Researcher: The design is a 63-residue minibinder against an Abi family protein from Bacteroidaceae.

Target sequence: MNSMKKAYTIDQQIARLKSNGMTFDDEEKAKEILLDVGYYRLGFYSFPYEIKFPCLEHRDHQLKPGTTFKSVYDLYEFDTRLRRLLLNALDRIEVNIRTKLIYNISLKYIDDPCWFVNRKYVASKFVNDFEEQVYAVMRKNPIIQRHHANHPGIYAPAWKTIEFMTIGNIILHYMIR

Starting binder: MFFDFDELRELVRNSSPPEFREVISELEENRDDPAYRFVIEVLAAAAKDEDPEIYRRLEKILS

Predicted starting complex, target first:
Amino acid sequence: MNSMKKAYTIDQQIARLKSNGMTFDDEEKAKEILLDVGYYRLGFYSFPYEIKFPCLEHRDHQLKPGTTFKSVYDLYEFDTRLRRLLLNALDRIEVNIRTKLIYNISLKYIDDPCWFVNRKYVASKFVNDFEEQVYAVMRKNPIIQRHHANHPGIYAPAWKTIEFMTIGNIILHYMIR
Amino acid sequence: MFFDFDELRELVRNSSPPEFREVISELEENRDDPAYRFVIEVLAAAAKDEDPEIYRRLEKILS
Repeated sequence: MNSMKKAYTIDQQIARLKSNGMTFDDEEKAKEILLDVGYYRLGFYSFPYEIKFPCLEHRDHQLKPGTTFKSVYDLYEFDTRLRRLLLNALDRIEVNIRTKLIYNISLKYIDDPCWFVNRKYVASKFVNDFEEQVYAVMRKNPIIQRHHANHPGIYAPAWKTIEFMTIGNIILHYMIR
Repeated sequence: MFFDFDELRELVRNSSPPEFREVISELEENRDDPAYRFVIEVLAAAAKDEDPEIYRRLEKILS
């Protein structure tokens, strides 16, 4: 955000929005929303209602007739829900890839719960560096800490450990070979 | 403006029709709102090569 802009009180923010043509059904609710969300963040959602939209040059911030604060806030809320859907979809894709990789590799090495550091299947250089470059950060995870409280000196088995590896490390060191 | 275009393409590619149903319903309810029409146009462009069913639904809303 541009730090050169003047600070406005909430009452001044509402007055400025009104001067741009925005109408309000419930000013007290609008004050709450401005405090919670922020004047500049809501401003991104006013842009599609500007008369000059989608022009970015010399914006005068004048709004189309009938533009309400509620419409702008509803658009912000819609965008928030859409972002959560996107994040959920990306999380499911990553989980699905991990699940399939773990399943297929675990079937291949069913008798070795620590196949991911077994030199029969994994490059010796990666195994030598595994503790420092991969596992050390996992030791901070409460799930991994619980394993080591019960089994000191033994790596957590593949089904725990691979969950916390980056997808890049899984692909580079376990699939390409 | 709200989203990176590549993020929208990934959303369309990896969302099923049931997950997108609420989004499409809200866009349709607000089809006369100029901000929502812009969102429909951008999402339709993102869907064009990713999901023909979503693309056709969004174009129908715009028509």

How does it sit?

Modeller: It has no reliably predicted position on the target. All structures and binding effects here are computed, and none is measured.

Researcher: With E to Q at binder position 26 and A to S at 35, would the modelled grip loosen?

Modeller: Yes, it is predicted to loosen. These sites lie in helices 2 and 3, but neither version docks convincingly, so no contacts explain the decline.

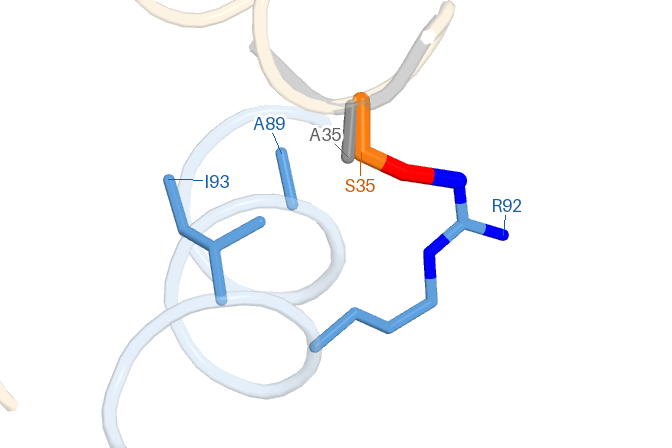
A to S at position 35 near target A89, R92 and I93, with the old binder laid onto the new pose, the old side chain gray, the new orange and target residues blue. Only one of the repeated predictions is pictured each time, with dashes for its possible hydrogen bonds; the text goes by what most predictions agree on, which may be fewer bonds.

Researcher: If we swap in E to G at position 26 and Y to F at 36, does the predicted hold change?

Modeller: Yes, it is expected to weaken. The placement stays uncertain, and neither replacement can be singled out.

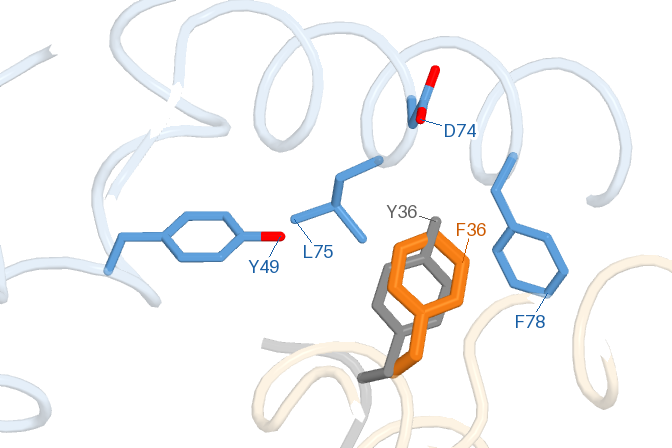
Y to F at position 36, with target Y49, D74, L75 and F78.

Researcher: Do E to I at position 10 and N to H at 14 improve predicted binding?

Modeller: Yes, the computed improvement is large, and a defined pose appears. In helix 1, binder I10 rests against target L86 and L90. Binder H14 meets target A89 and I93, with a backbone hydrogen bond to R92. Removing a charge opposite leucines plausibly helps, though the credit belongs to the pair. This candidate becomes the parent sequence, on which further replacements are made.

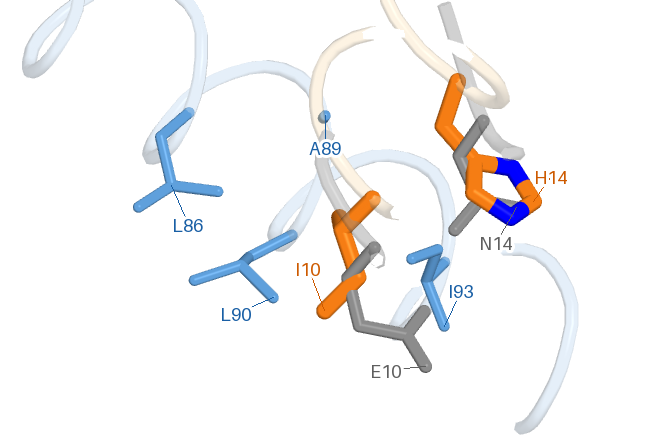
E to I at position 10 and N to H at 14, with target L86, A89, L90 and I93.

Researcher: Is F to Y at position 2 worth it?

Modeller: Not for binding; little change is expected. In the opening loop, binder F2 touches target Y45, L75 and D79. Tyrosine instead touches F44 and Y45, with a backbone hydrogen bond to target R83, which also gains a salt bridge from binder E7. Gains and losses may cancel, and the parent sequence stays.

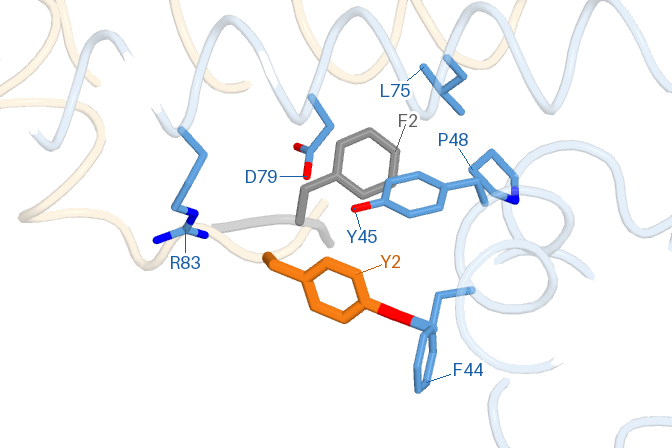
F to Y at position 2, with target F44, Y45, L75, D79 and R83.

Researcher: Do S to A at position 16 and E to P at 19 compromise modelled recognition?

Modeller: Yes, predicted recognition suffers. Either residue at loop position 16 only grazes target R92, and either at 19 lies against target L85. Those contacts don't explain it, though proline might disturb helix 2.

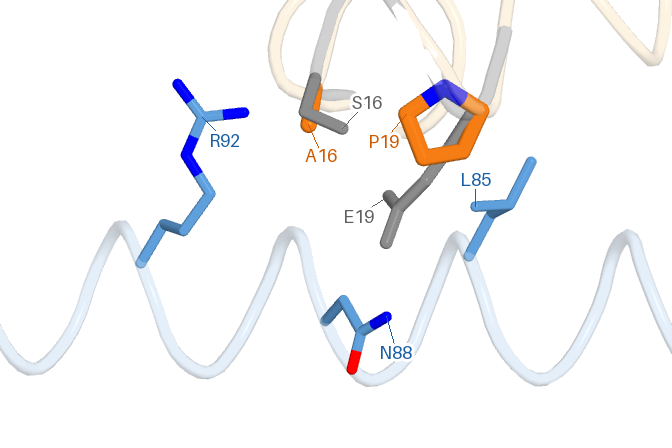
S to A at position 16 and E to P at 19, with target L85, N88 and R92.

Researcher: Is predicted binding lost with E to Q at position 26 and D to G at 33?

Modeller: Yes, computed binding falls sharply, and the pose becomes uncertain. In the parent sequence, E26 leans on target F78 and forms a salt bridge with R81, while the binder's loop residue D33 touches and hydrogen-bonds to target Y49. Both acidic groups go at once, so either could matter.

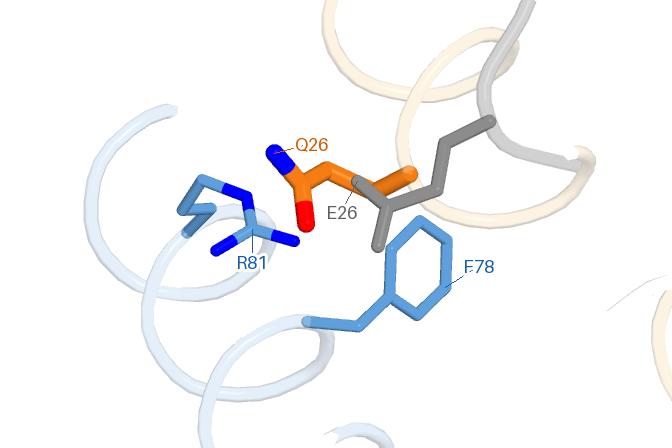
E to Q at position 26, with the candidate laid onto the earlier pose beside target F78 and R81.

Researcher: Would D to N at position 33 loosen the modelled grip?

Modeller: Yes, a looser grip is predicted. Asparagine keeps both interactions with target Y49, but binder P34 loses Y49 and binder A35 loses target L75. Aspartate may better position the start of helix 3.

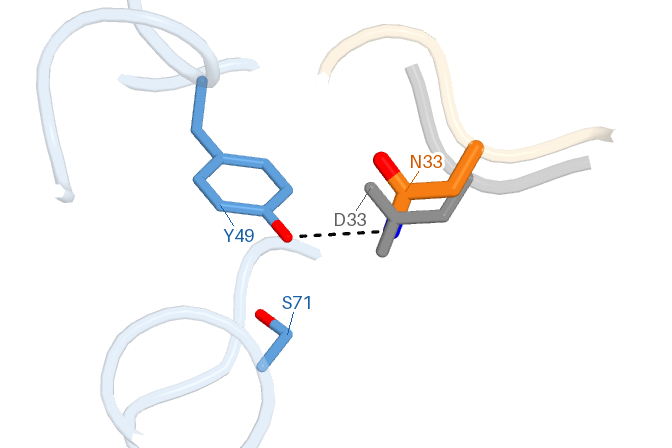
D to N at position 33, with target Y49 and S71.

Researcher: Does E to N at position 26 change the predicted hold?

Modeller: Yes, the computed hold slips. The shorter, neutral side chain still reaches target F78 but loses the salt bridge to R81. That likely outweighs a new contact between binder F2 and target F44.

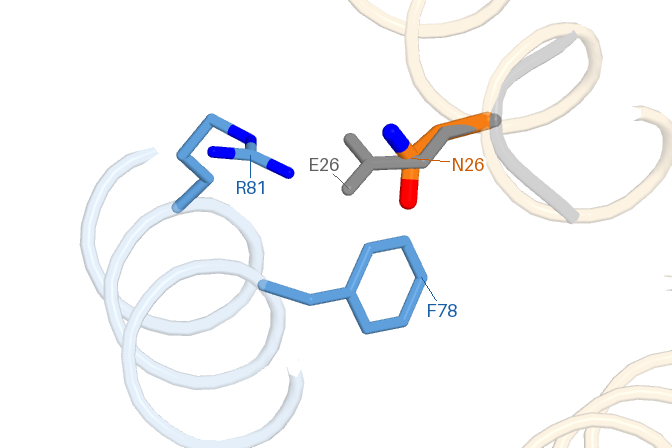
E to N at position 26, with target F78 and R81.

Researcher: Is L to I at position 27 a predicted improvement?

Modeller: No, it is a modelled regression. This helix 2 residue touches target F78 either way. Binder V39 gains F78 too, but binder F3 leaves target R83 and L86. Isoleucine branches closer to the backbone, which may shift the fit.

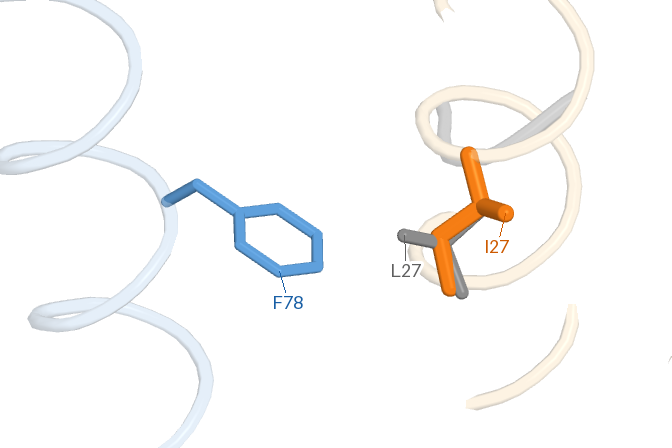
L to I at position 27, with target F78.

Researcher: What about D to T at position 33? Worth it?

Modeller: Probably not; binding is predicted to fall. Threonine touches target Y49 without the hydrogen bond, and binder P34 and A35 lose the same contacts as with asparagine. Both neutral replacements point to a role for aspartate's charged group.

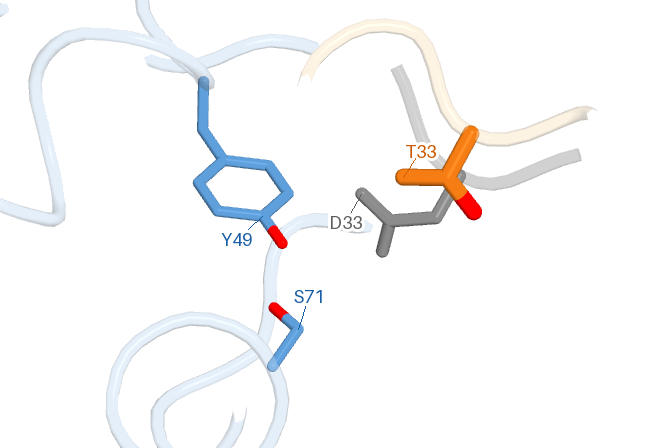
D to T at position 33, with target Y49 and S71.

Researcher: Does A to S at position 35, alone, compromise modelled recognition?

Modeller: Yes, severely in the prediction, leaving no dependable pose. Binder A35 nestles against target P48, Y49 and L75. An added hydroxyl may be too bulky or too polar there.

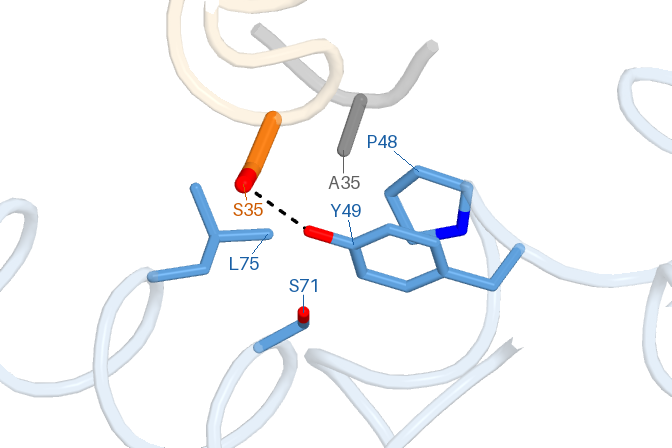
A to S at position 35, with target P48, Y49, S71 and L75.

Researcher: Is predicted binding lost with E to M at position 19 and Y to I at 36?

Modeller: Yes, a steep decline is computed, and docking becomes unreliable. In the parent sequence, E19 touches target L85, and Y36 lies against target L75 and F78. Losing that ring may hurt, but this candidate doesn't isolate it.

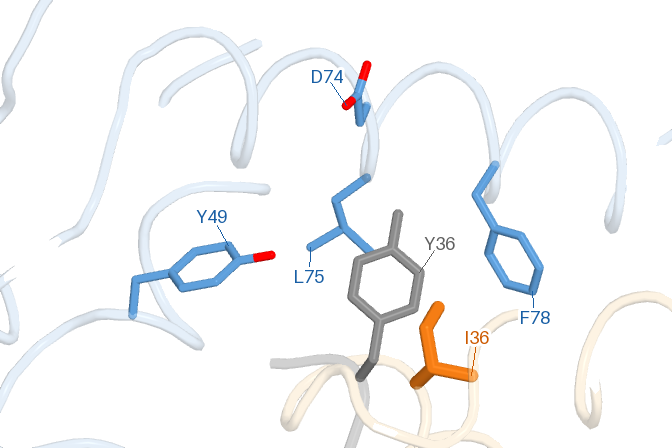
Y to I at position 36, with target Y49, D74, L75 and F78.

Researcher: Would L to F at position 27 loosen the modelled grip?

Modeller: Yes, it is predicted to loosen greatly, with no clear placement left. A ring may not fit where leucine meets target F78. Given the isoleucine result, shape seems to matter beyond hydrophobicity.

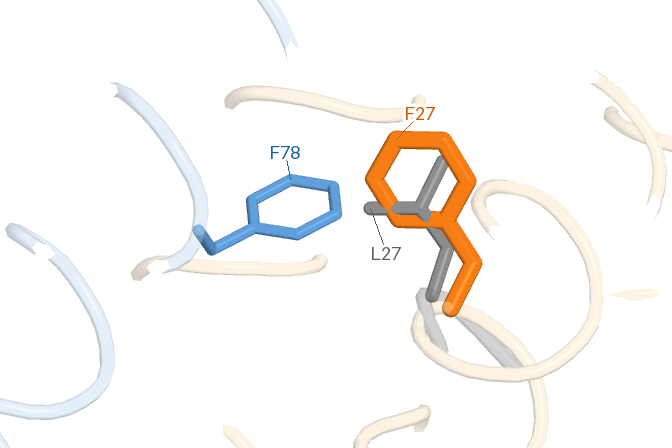
L to F at position 27, with target F78.

Researcher: If we swap in I to Y at position 10, does the predicted hold differ?

Modeller: Yes, it is expected to be far weaker. Tyrosine keeps target L86 and L90, adds A89 and I93, and hydrogen-bonds to the A89 backbone, while binder H14 loses A89. The ring may crowd its neighbour, so extra contacts need not mean a better fit.

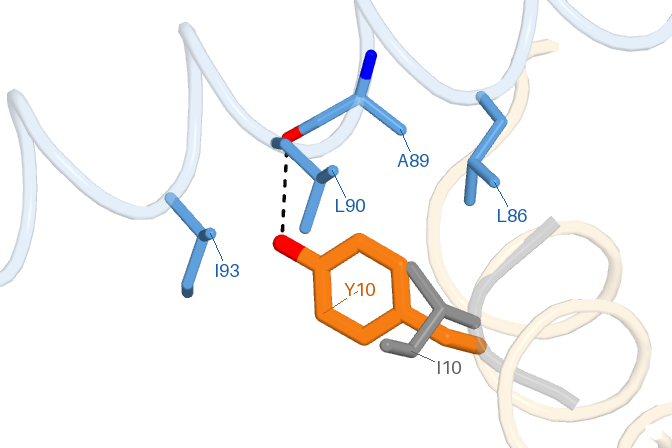
I to Y at position 10, with target L86, A89, L90 and I93.

Researcher: Does A to G at position 35 improve predicted binding?

Modeller: Yes, an improvement is computed. Glycine only brushes target P48, Y49 and L75, which alanine presses against. Binder F38 gains target P48, although binder F3 loses target R83 and L86, and binder H14 loses target A89. Together with serine's result, this suggests a cramped site where less bulk lets helix 3 settle. This is the new parent sequence.

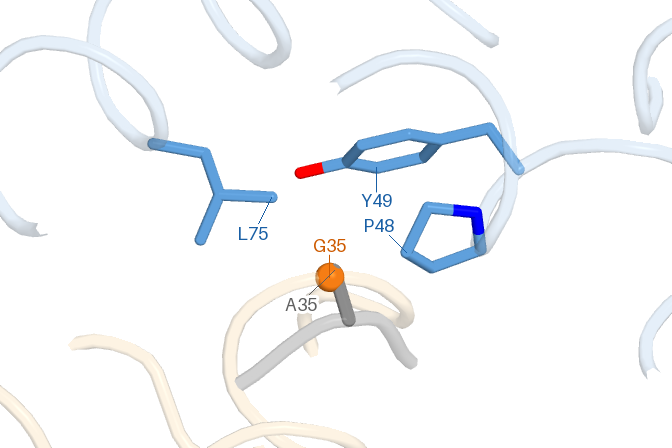
A to G at position 35, with target P48, Y49 and L75.

Researcher: Are F to G at position 2 and E to V at 26 worth it?

Modeller: Not for binding, which is predicted to stay about level. Glycine gives up the ring's contacts with target F44, Y45, L75 and D79, making a backbone hydrogen bond to R83. Valine keeps target F78 but loses the R81 salt bridge. Binder E22 takes over that bridge and binder F3 regains target R83 and L86, which may compensate. The parent sequence stays.

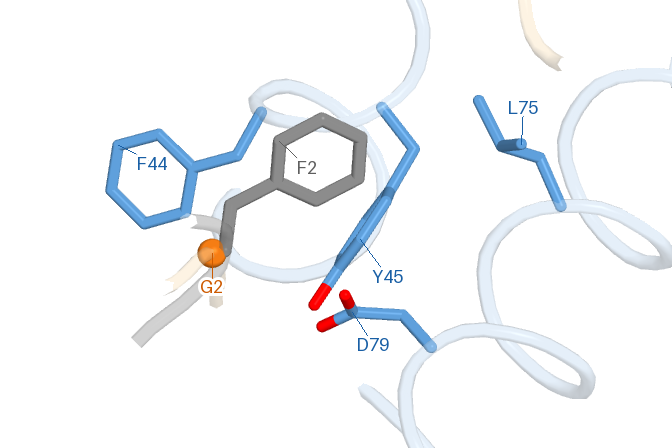
F to G at position 2, with target F44, Y45, L75 and D79.

Researcher: Does L to A at position 11 compromise modelled recognition?

Modeller: Yes, the predicted loss is large. From helix 1, binder L11 spans target L82, L85 and L86, whereas alanine reaches only L86. Binder E7 and I10 also lose L86, despite new contacts from binder F3 to target R83 and L86, and from E7 to target L90. The smaller side chain probably leaves a hydrophobic gap.

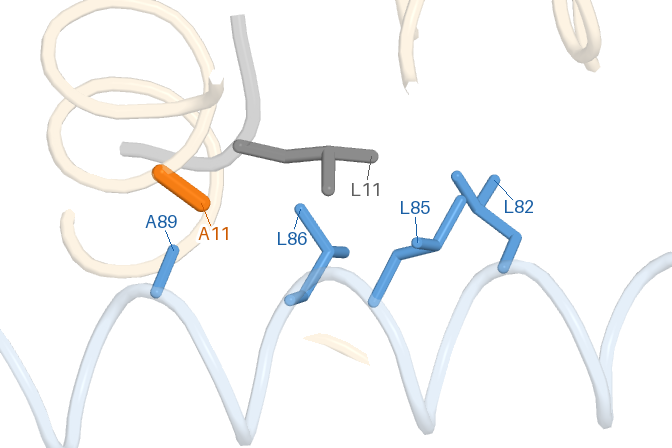
L to A at position 11, with target L82, L85, L86 and A89.

Researcher: Is predicted binding lost with S to T at position 15 and Y to F at 36?

Modeller: No, a gain is predicted. At loop position 15, both residues just skim target L85 and R92. Binder F36 keeps target L75 and F78 and adds D74. Shedding the hydroxyl may let the ring sit more snugly, though threonine could contribute. Y to F also appears in the earlier, unfavourable pairing with glycine at 26, on a parent sequence lacking a defined pose. Here both replacements are kept.

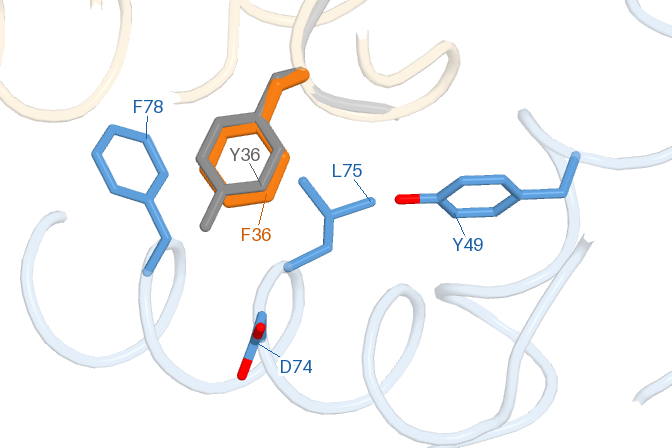
Y to F at position 36, with target Y49, D74, L75 and F78.

Researcher: Which candidate is best overall?

Modeller: That one, carrying I10, H14, T15, G35 and F36. It has a confidently modelled interface and far better predicted binding than the start.

Final binder: MFFDFDELRILVRHTSPPEFREVISELEENRDDPGFRFVIEVLAAAAKDEDPEIYRRLEKILS

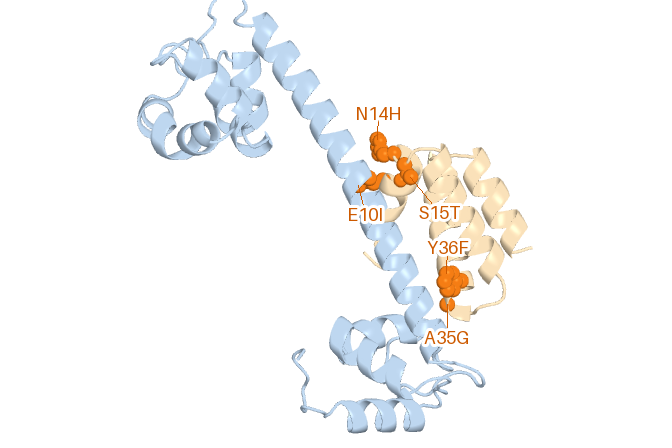
The final complex, with the target pale blue, the binder pale orange and side chains that differ from the start as orange spheres.

Researcher: What does this target want from a binder?

Modeller: The predictions favor closely fitted hydrophobic side chains along its helical surface. Binder I10 and L11 cover target L82, L85, L86 and L90, with binder H14 beside target A89 and I93. Binder V23, L27 and F36 gather around target F78, while tiny G35 seems to help binder F38 reach target P48.

They also favor aspartate at binder position 33, hydrogen-bonding to target Y49 and S71, and an acidic partner for target R81, supplied by binder E26 or perhaps E22. Binder position 2 appears more tolerant. They argue against tyrosine at 10, alanine at 11, isoleucine or phenylalanine at 27, asparagine or threonine at 33, serine at 35, and removing the acid at 26 with nothing to take its place.